# Nanobody variants against a Corynebacterium DUF3151 protein

Target, a DUF3151 domain-containing protein from Corynebacterium (possibly one domain of it): MKFDDMLAPPPVHLPEDPAEGKDLLDRETALSHPDSPAVWAARAADELTDGDVLIAYAYARTGYHRSLDRLRANGWKGWGPVPGNHAPNRGVLKAIAMLALASKAIGDTGEYDRCRQMLSDADPESVDKLL

Starting nanobody (VHH): QVQLQESGGGLVQPGGSLRLSCAASGFPIRKHYMNWVRQAPGEGREWVSSIGRKGIKIYYADSVKGRFTIARDNVKNTLYLLMDSLKSDDTAVYYCARVLPYGNPENAEVLSWGQGTQVTVSS

Computed backbone of the complex, before any changes:
């Protein structure tokens, strides 16, 4: 066993998303909780369905960066598990997934591959569920 | 305040038809992906149909293809399910839902549920 394997960080268990219990697509929810990864992931998913892929990308980018903020504030060291069976983690996982899909939709395969790998490292089951 | 209210259910003989309506208030349905979902007695919820914001992306469960038609009227803020050739297996409470389709339509995340309307097909 390598020494570094003994120091792997514990799984991240985020507190509830700031917009928990709110209508994620409502304008006032986004204005009240712009730090919510779930809000931006929901808006990105909605635009990816049959909206504007550039708007989806912008929302996904916002959700991704807010996700990094929340992860770092809660013990994430840039790597390690973010398990999707912990419901409060799902907003962040969705935000990463939406950036992957939005990047693919605009033709940025490098960004897609990076986001897919990040999602897989965080929670492998989310790759199949969200991508 | 977001609300979804279904109507148009009832008792019908096999082979009959019904039109379900889902009136939305507090949000414009034109901006959302919408589902019909049903729940038979003692069963889990079963996805029935999905419609995209523009009415172009439309999906049906295999069990209802060719018999059911989903439609939206964005001016009246209303979702419809036209049900023809009804069978006893179609007996269920029918719900409309505002959804985010992460993955396939069956697993769509639900943002808002309606109250449900009972459809009973009895021979």
């Amino acid at each position: 066993m390598k020494f570094d394997d003994m120091l792997a960080p514990p799984p991240v268990h985020l507190p509830e998303d700031p917009a928990e219990g709110k209508d994620l697509l409502d304008r006032e929810t986004a204005l009240s909780h712009p730090d919510s990864p779930a809000v931006w992931a929901a808006r990105a998913a909605d635009e990816l369905t049959d909206g504007d892929v550039l708007i989806a990308y912008a929302y996904a980018r916002t959700g991704y960066h807010r996700s990094l903020d929340r992860l770092r504030a809660n013990g994430w060291k840039g790597w390690g598990p973010v398990p999707g069976n912990h419901a409060p983690n799902r907003g962040v996982l969705k935000a990463i997934a939406m950036l992957a899909l939005a990047s693919k939709a605009i033709g940025d395969t490098g960004e897609y591959d990076r986001c897919r790998q990040m999602l897989s490292d965080a929670d492998p089951e989310s790759v199949d569920k969200l991508l | 305040q977001v609300q979804l209210q279904e109507s148009g259910g009832g008792l019908v003989q096999p082979g009959g038809s019904l039109r379900l309506s889902c009136a939305a208030s507090g949000f414009p349905i034109r901006k959302h992906y919408m589902n019909w979902v049903r729940q038979a007695p003692g069963e889990g919820r079963e996805w029935v149909s999905s419609i995209g914001r523009k009415g172009i992306k439309i999906y049906y469960a295999d069990s209802v293809k060719g018999r059911f038609t989903i439609a939206r009227d964005n001016v009246k803020n209303t979702l419809y399910l036209l049900m023809d050739s009804l069978k006893s297996d179609d007996t269920a409470v029918y719900y409309c839902a505002r959804v985010l389709p992460y993955g396939n339509p069956e697993n769509a995340e639900v943002l808002s549920w309606g109250q449900g309307t009972q459809v009973t097909v009895s021979s």

The site centered on a target helix running through A41, A42, A45, D46, E47 and T49, with D50 in the loop just beyond. It also took in a loop carrying D23, L24 and L25, and the helical residues K94, M98 and L130.

On the binder, CDR1 rested against target L25 and T49, CDR2 faced D46, T49 and D50, and CDR3 reached from D23 across the alanines to K94. Numbering is sequential along each chain and follows no antibody scheme. All complexes were modeled, and the outcomes were predicted from them rather than measured. Each variant was compared with its parent, the best design up to that point.

## The helix face and neighboring K94

G52D and E109L, made together in the starting nanobody, were expected to hurt binding. In the parent, binder G52 only grazed target D50, while binder E109 formed a salt bridge with target K94. The variant could not be placed reliably. Leucine cannot keep that charge pair, and a new aspartate near D50 could be repelled, so either substitution might have been responsible.

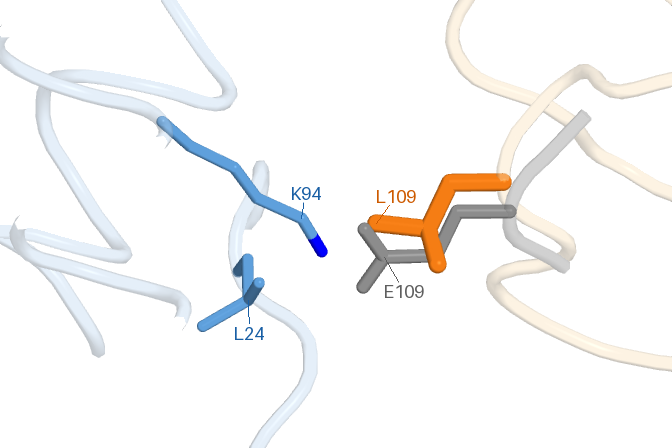
E109L near target L24 and K94, with the variant laid onto the parent's pose, the old side chain in gray, the new one in orange and target residues in blue. Throughout, dashed lines are the polar contacts of just the one model drawn; the text counts only contacts that most of the models share.

Y102R, in CDR3, was also predicted to hurt. The tyrosine had hydrogen-bonded to the backbone of target A41 and A42 and packed against A45, K94, M98 and L130. No dependable pose emerged with arginine. Its charged, flexible side chain was probably a poor match for a largely nonpolar patch bordered by a lysine.

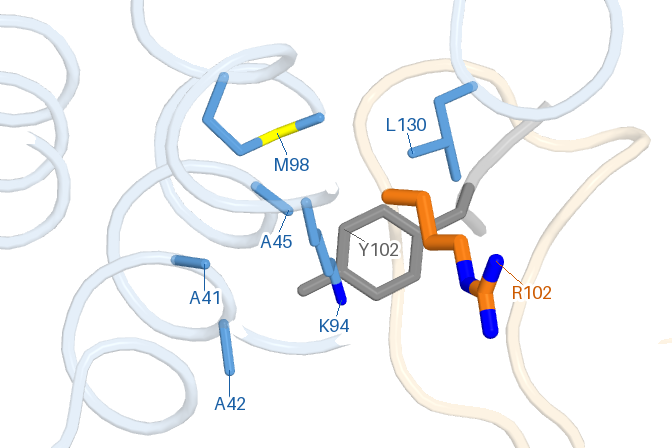
Y102R among target A41, A42, A45, K94, M98 and L130.

K57M, in CDR2, was expected to make little difference and was not kept. The lysine's hydrogen bond to the backbone of target T49 gave way to methionine packing on D50, apparently a roughly even trade.

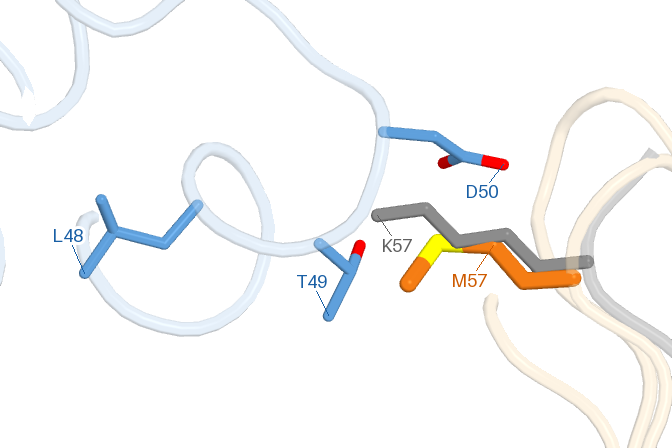
K57M beside target L48, T49 and D50.

The prediction for Y102I was that it would hurt. Where tyrosine had spanned the target patch from A41 to M98 and L130, isoleucine left the complex without a convincing arrangement. It is hydrophobic, but shorter, branched and unable to hydrogen-bond through its side chain. Together with Y102R, this suggested that the patch favored tyrosine's ring, its hydroxyl or both.

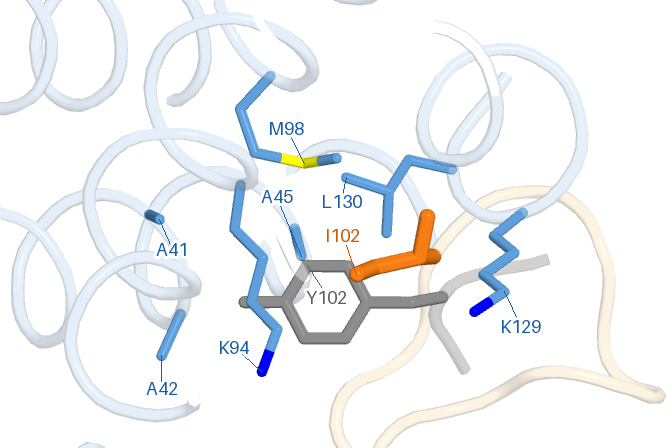
Y102I with surrounding target residues, including A41, A42, A45, K94 and M98.

## Around target T49, A42 and L25

Combining Y33E, K54R and L100R was expected to hurt, so the starting design remained the parent. Binder Y33 had rested on target T49, K54 had just brushed D50, and L100 had packed on L25 and A42. The variant's placement was too uncertain to read contacts from. Glutamate near an acidic stretch and arginine on a nonpolar surface were both plausible costs, but neither was tested alone.

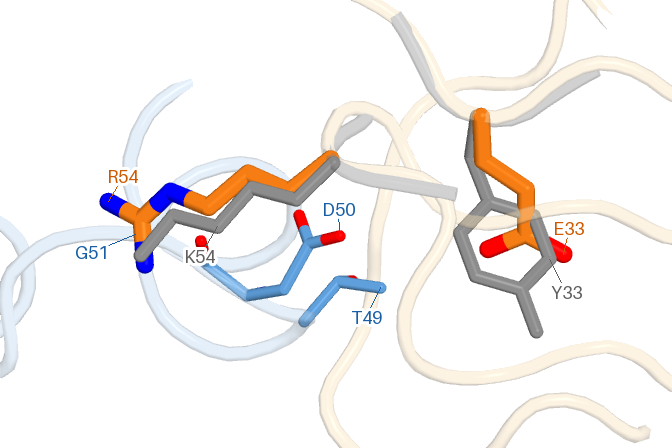
K54R and Y33E near target T49, D50 and G51, with the variant overlaid on the parent's pose.

G52Y with L100V was expected to help greatly, and this variant became the parent. Glycine had hardly reached target D50, whereas tyrosine packed on T49. Valine kept leucine's contacts with target L25 and A42. Nearby, binder Y33 gained packing on D46 and hydrogen bonds to the D46 backbone and to D50, while binder P101 lost its packing on T49. Filling unused space with a ring was a plausible explanation, although the smaller valine might also have let the loops settle differently.

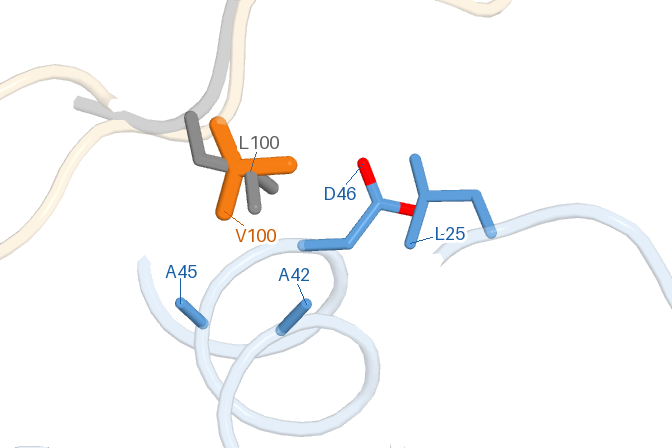
L100V facing target L25, A42, A45 and D46.

Adding P101I was predicted to help further, and it was carried forward. Proline had only skimmed target A45, and isoleucine did little more at A45 and T49. Elsewhere, binder V2 gained packing on target D26, R53 packed on D50, and S112 hydrogen-bonded to D23, while Y33 lost its recent contacts with D46 and D50. The local contacts did not explain the gain. Replacing proline frees the backbone and restores an amide NH, which may have allowed CDR3 to adjust.

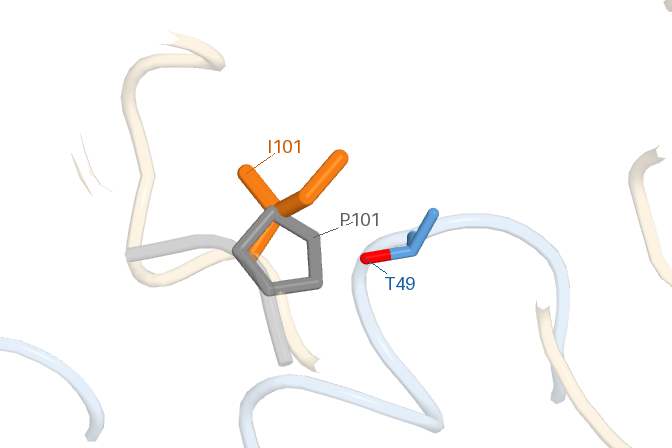
P101I next to target T49.

Y33G plus K54R was expected to hurt and was dropped. Binder position 33 went from packing on target T49 to having no stable contact. R54 kept lysine's backbone hydrogen bond to target D50, added a bond to the D50 backbone, and packed on D50 and G51. Binder K57 also gained a bond to the T49 backbone. However, binder Y52 lost packing on D50, R53 lost its backbone bond to D50, and V2 left D26. Removing the ring and loosening CDR1 may have outweighed whatever arginine offered.

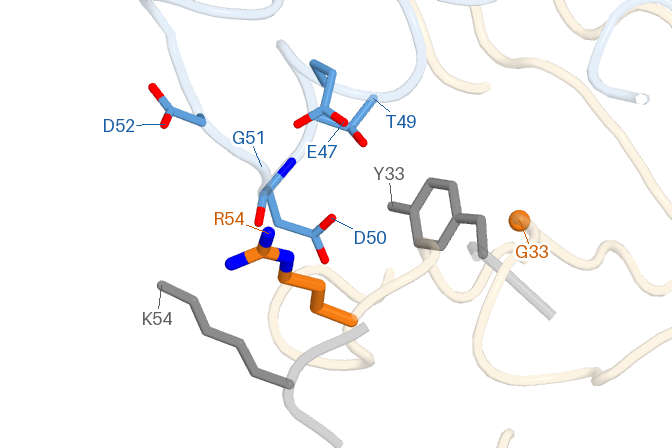
K54R and Y33G with target E47, T49, D50, G51 and D52.

V100I left predicted binding essentially unchanged, so valine stayed. In this comparison, valine packed on target A42 and D46, and isoleucine on L25 and A42. Binder V2 and S112 lost their respective contacts with target D26 and D23. The position seemed to accommodate either branched hydrophobic side chain.

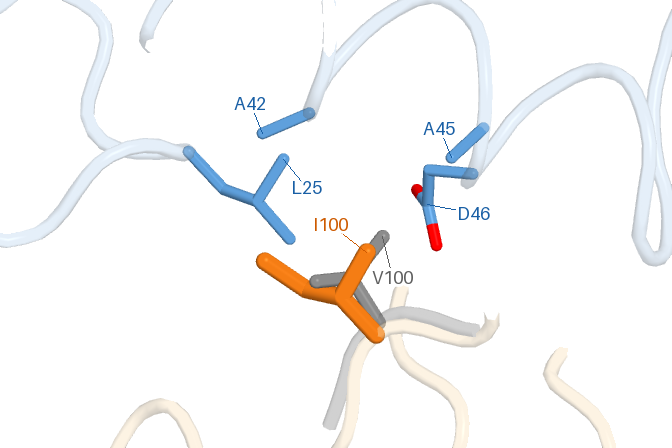
V100I alongside target L25, A42, A45 and D46.

## The K129 edge and the acidic patches

At binder position 107, N107D was expected to hurt. Asparagine had hydrogen-bonded to the backbone of target K129, but aspartate made only glancing contact with K129 and L130. Binder V2 also lost its packing on D26. An acid near a lysine can look attractive, but the partner here was the backbone. The likely problem was that asparagine's amide can donate a hydrogen bond to a carbonyl, whereas a carboxylate cannot.

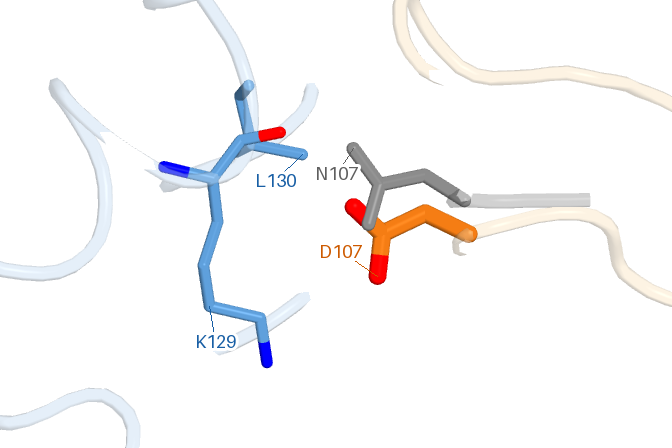
N107D beside target K129 and L130.

R53Y and S112D together were likewise predicted to hurt, leaving the parent in place. Binder R53 had formed salt bridges with target D46 and E47. Tyrosine still packed on D50 and bonded to its backbone, but supplied no positive charge. Binder position 112 lost its hydrogen bond to target D23, which may have repelled the new aspartate, and V2 came off D26. Both substitutions made the binder more negative opposite acidic residues, so their effects could not be separated.

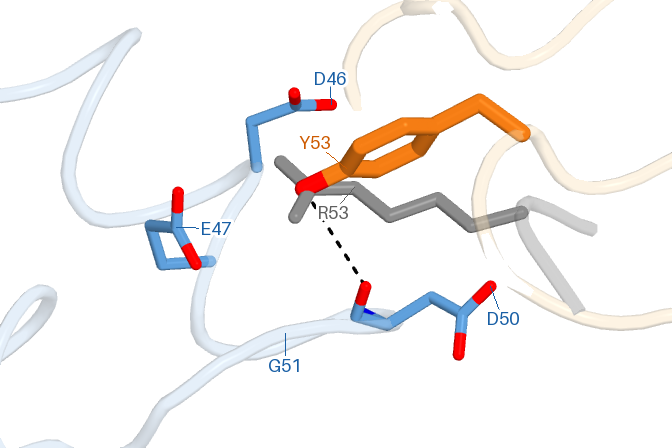
R53Y near target D46, E47, D50 and G51.

The combination of Y33H, K54S and L111Y was expected to help, and it became the parent. Binder H33 kept the packing on target T49, extended it to D46 and D50, and hydrogen-bonded to the D46 backbone. S54 retained the backbone bond to target D50 and added one through its hydroxyl. Y111 packed on target L24, where leucine had touched both L24 and L25.

Around them, binder R53 gained a bond to the D50 backbone, and K57 bonded to the T49 backbone and packed on D50. The R53 salt bridge to D46 disappeared, as did the contacts of binder V2 and S112. Smaller polar side chains may have fitted the end of the helix more closely, but no single substitution could be credited.

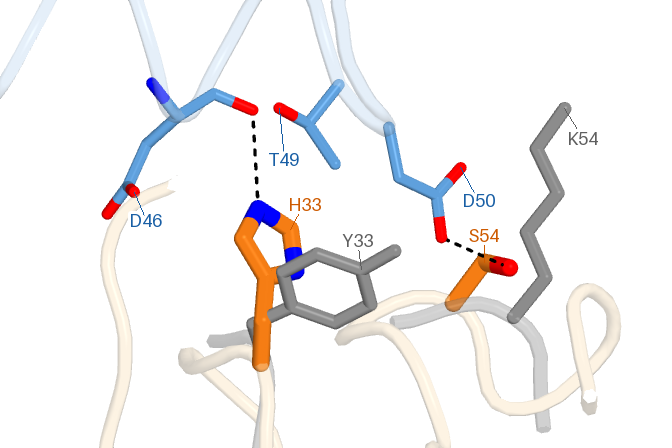
Y33H and K54S around target D46, T49 and D50.

S54A, V100I and Y102F together were expected to hurt substantially. Binder A54 kept the backbone bond to target D50 but lost the side-chain bond. I100 and F102 packed on the same target residues as their predecessors. Binder H33 lost packing on D46, and I101 lost a backbone hydrogen bond to T49. Since V100I had been neutral in an earlier parent, the missing hydroxyls were the likelier causes. Y102 showed no hydrogen bond to the target in this parent, however, so its contacts did not explain any cost of phenylalanine.

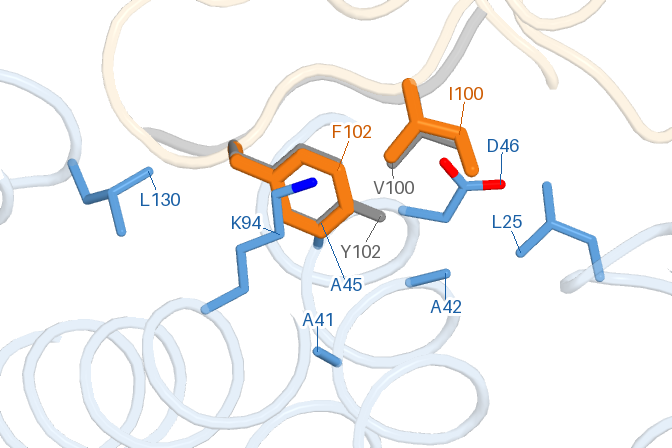
Y102F and V100I with target L25, A41, A42, A45, D46, K94 and L130.

Pairing K57H with R98I was predicted to hurt badly as well. Binder K57 had bonded to the target T49 backbone and packed on D50, whereas histidine scarcely reached D50. Binder R98 gave up its salt bridge with target D23 for isoleucine's faint contact with L25, and the I101 backbone bond to T49 was lost. The earlier tolerance of K57M pointed toward R98I as the larger cost, though that involved a different side chain and parent.

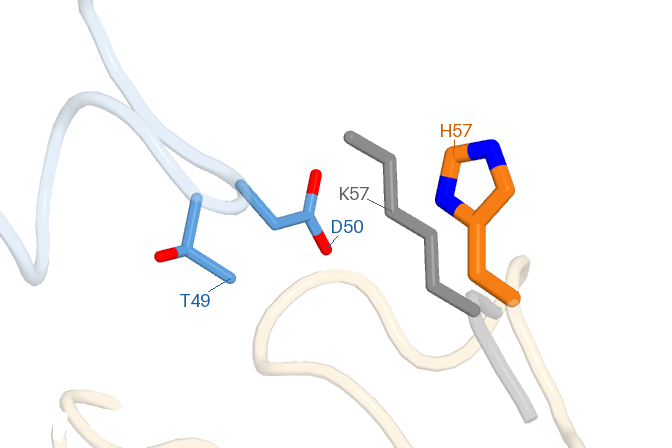
K57H next to target T49 and D50.

On its own, S54G was expected to hurt, and it was not kept. Glycine preserved the backbone hydrogen bond to target D50 but removed the hydroxyl's bond. Binder R53 gained packing on E47, while I101 again lost its bond to T49. This supported a role for the serine hydroxyl, consistent with the variant containing S54A, although glycine's flexibility could also have contributed.

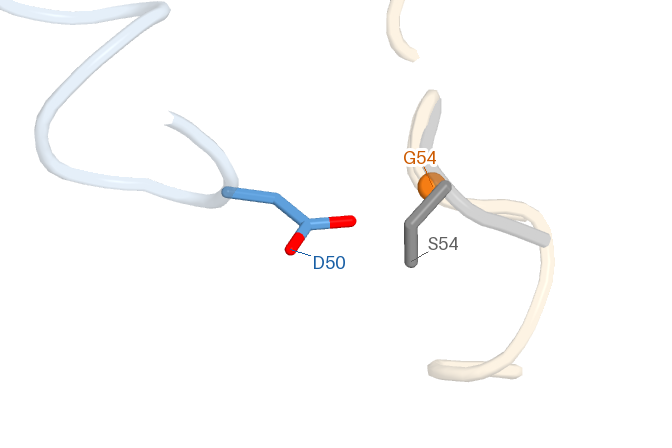
S54G beside target D50.

## The whole interface

The best design carried Y33H, G52Y, K54S, L100V, P101I and L111Y. It was predicted to bind far better than the starting nanobody, with moderate confidence in the modeled interface.

Final nanobody: QVQLQESGGGLVQPGGSLRLSCAASGFPIRKHHMNWVRQAPGEGREWVSSIYRSGIKIYYADSVKGRFTIARDNVKNTLYLLMDSLKSDDTAVYYCARVVIYGNPENAEVYSWGQGTQVTVSS

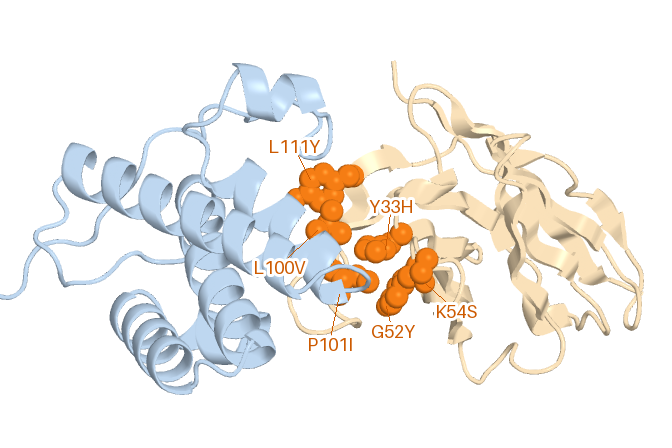
The final complex, with the target in pale blue, the binder in pale orange and side chains that differ from the start as orange spheres.

The predictions favored a binder that covered the target's alanine-rich helix face with tyrosine at 102 and a branched hydrophobic residue, valine or isoleucine, at 100. Isoleucine was preferred to proline at 101. Around target T49 and D50, they favored a serine hydroxyl at binder position 54, along with histidine at 33 and tyrosine at 52, though those two, like Y111 on target L24, were only assessed in combinations. Position 57 tolerated methionine in the starting design.

At the edges, the favored designs paired binder R53 with target E47, R98 with D23 and E109 with K94, and kept a hydrogen-bond donor at 107 for the K129 backbone. The predictions argued against replacing Y102, stripping the hydroxyl from S54, and combinations that removed those salt bridges or placed new acids opposite the target's acidic patches.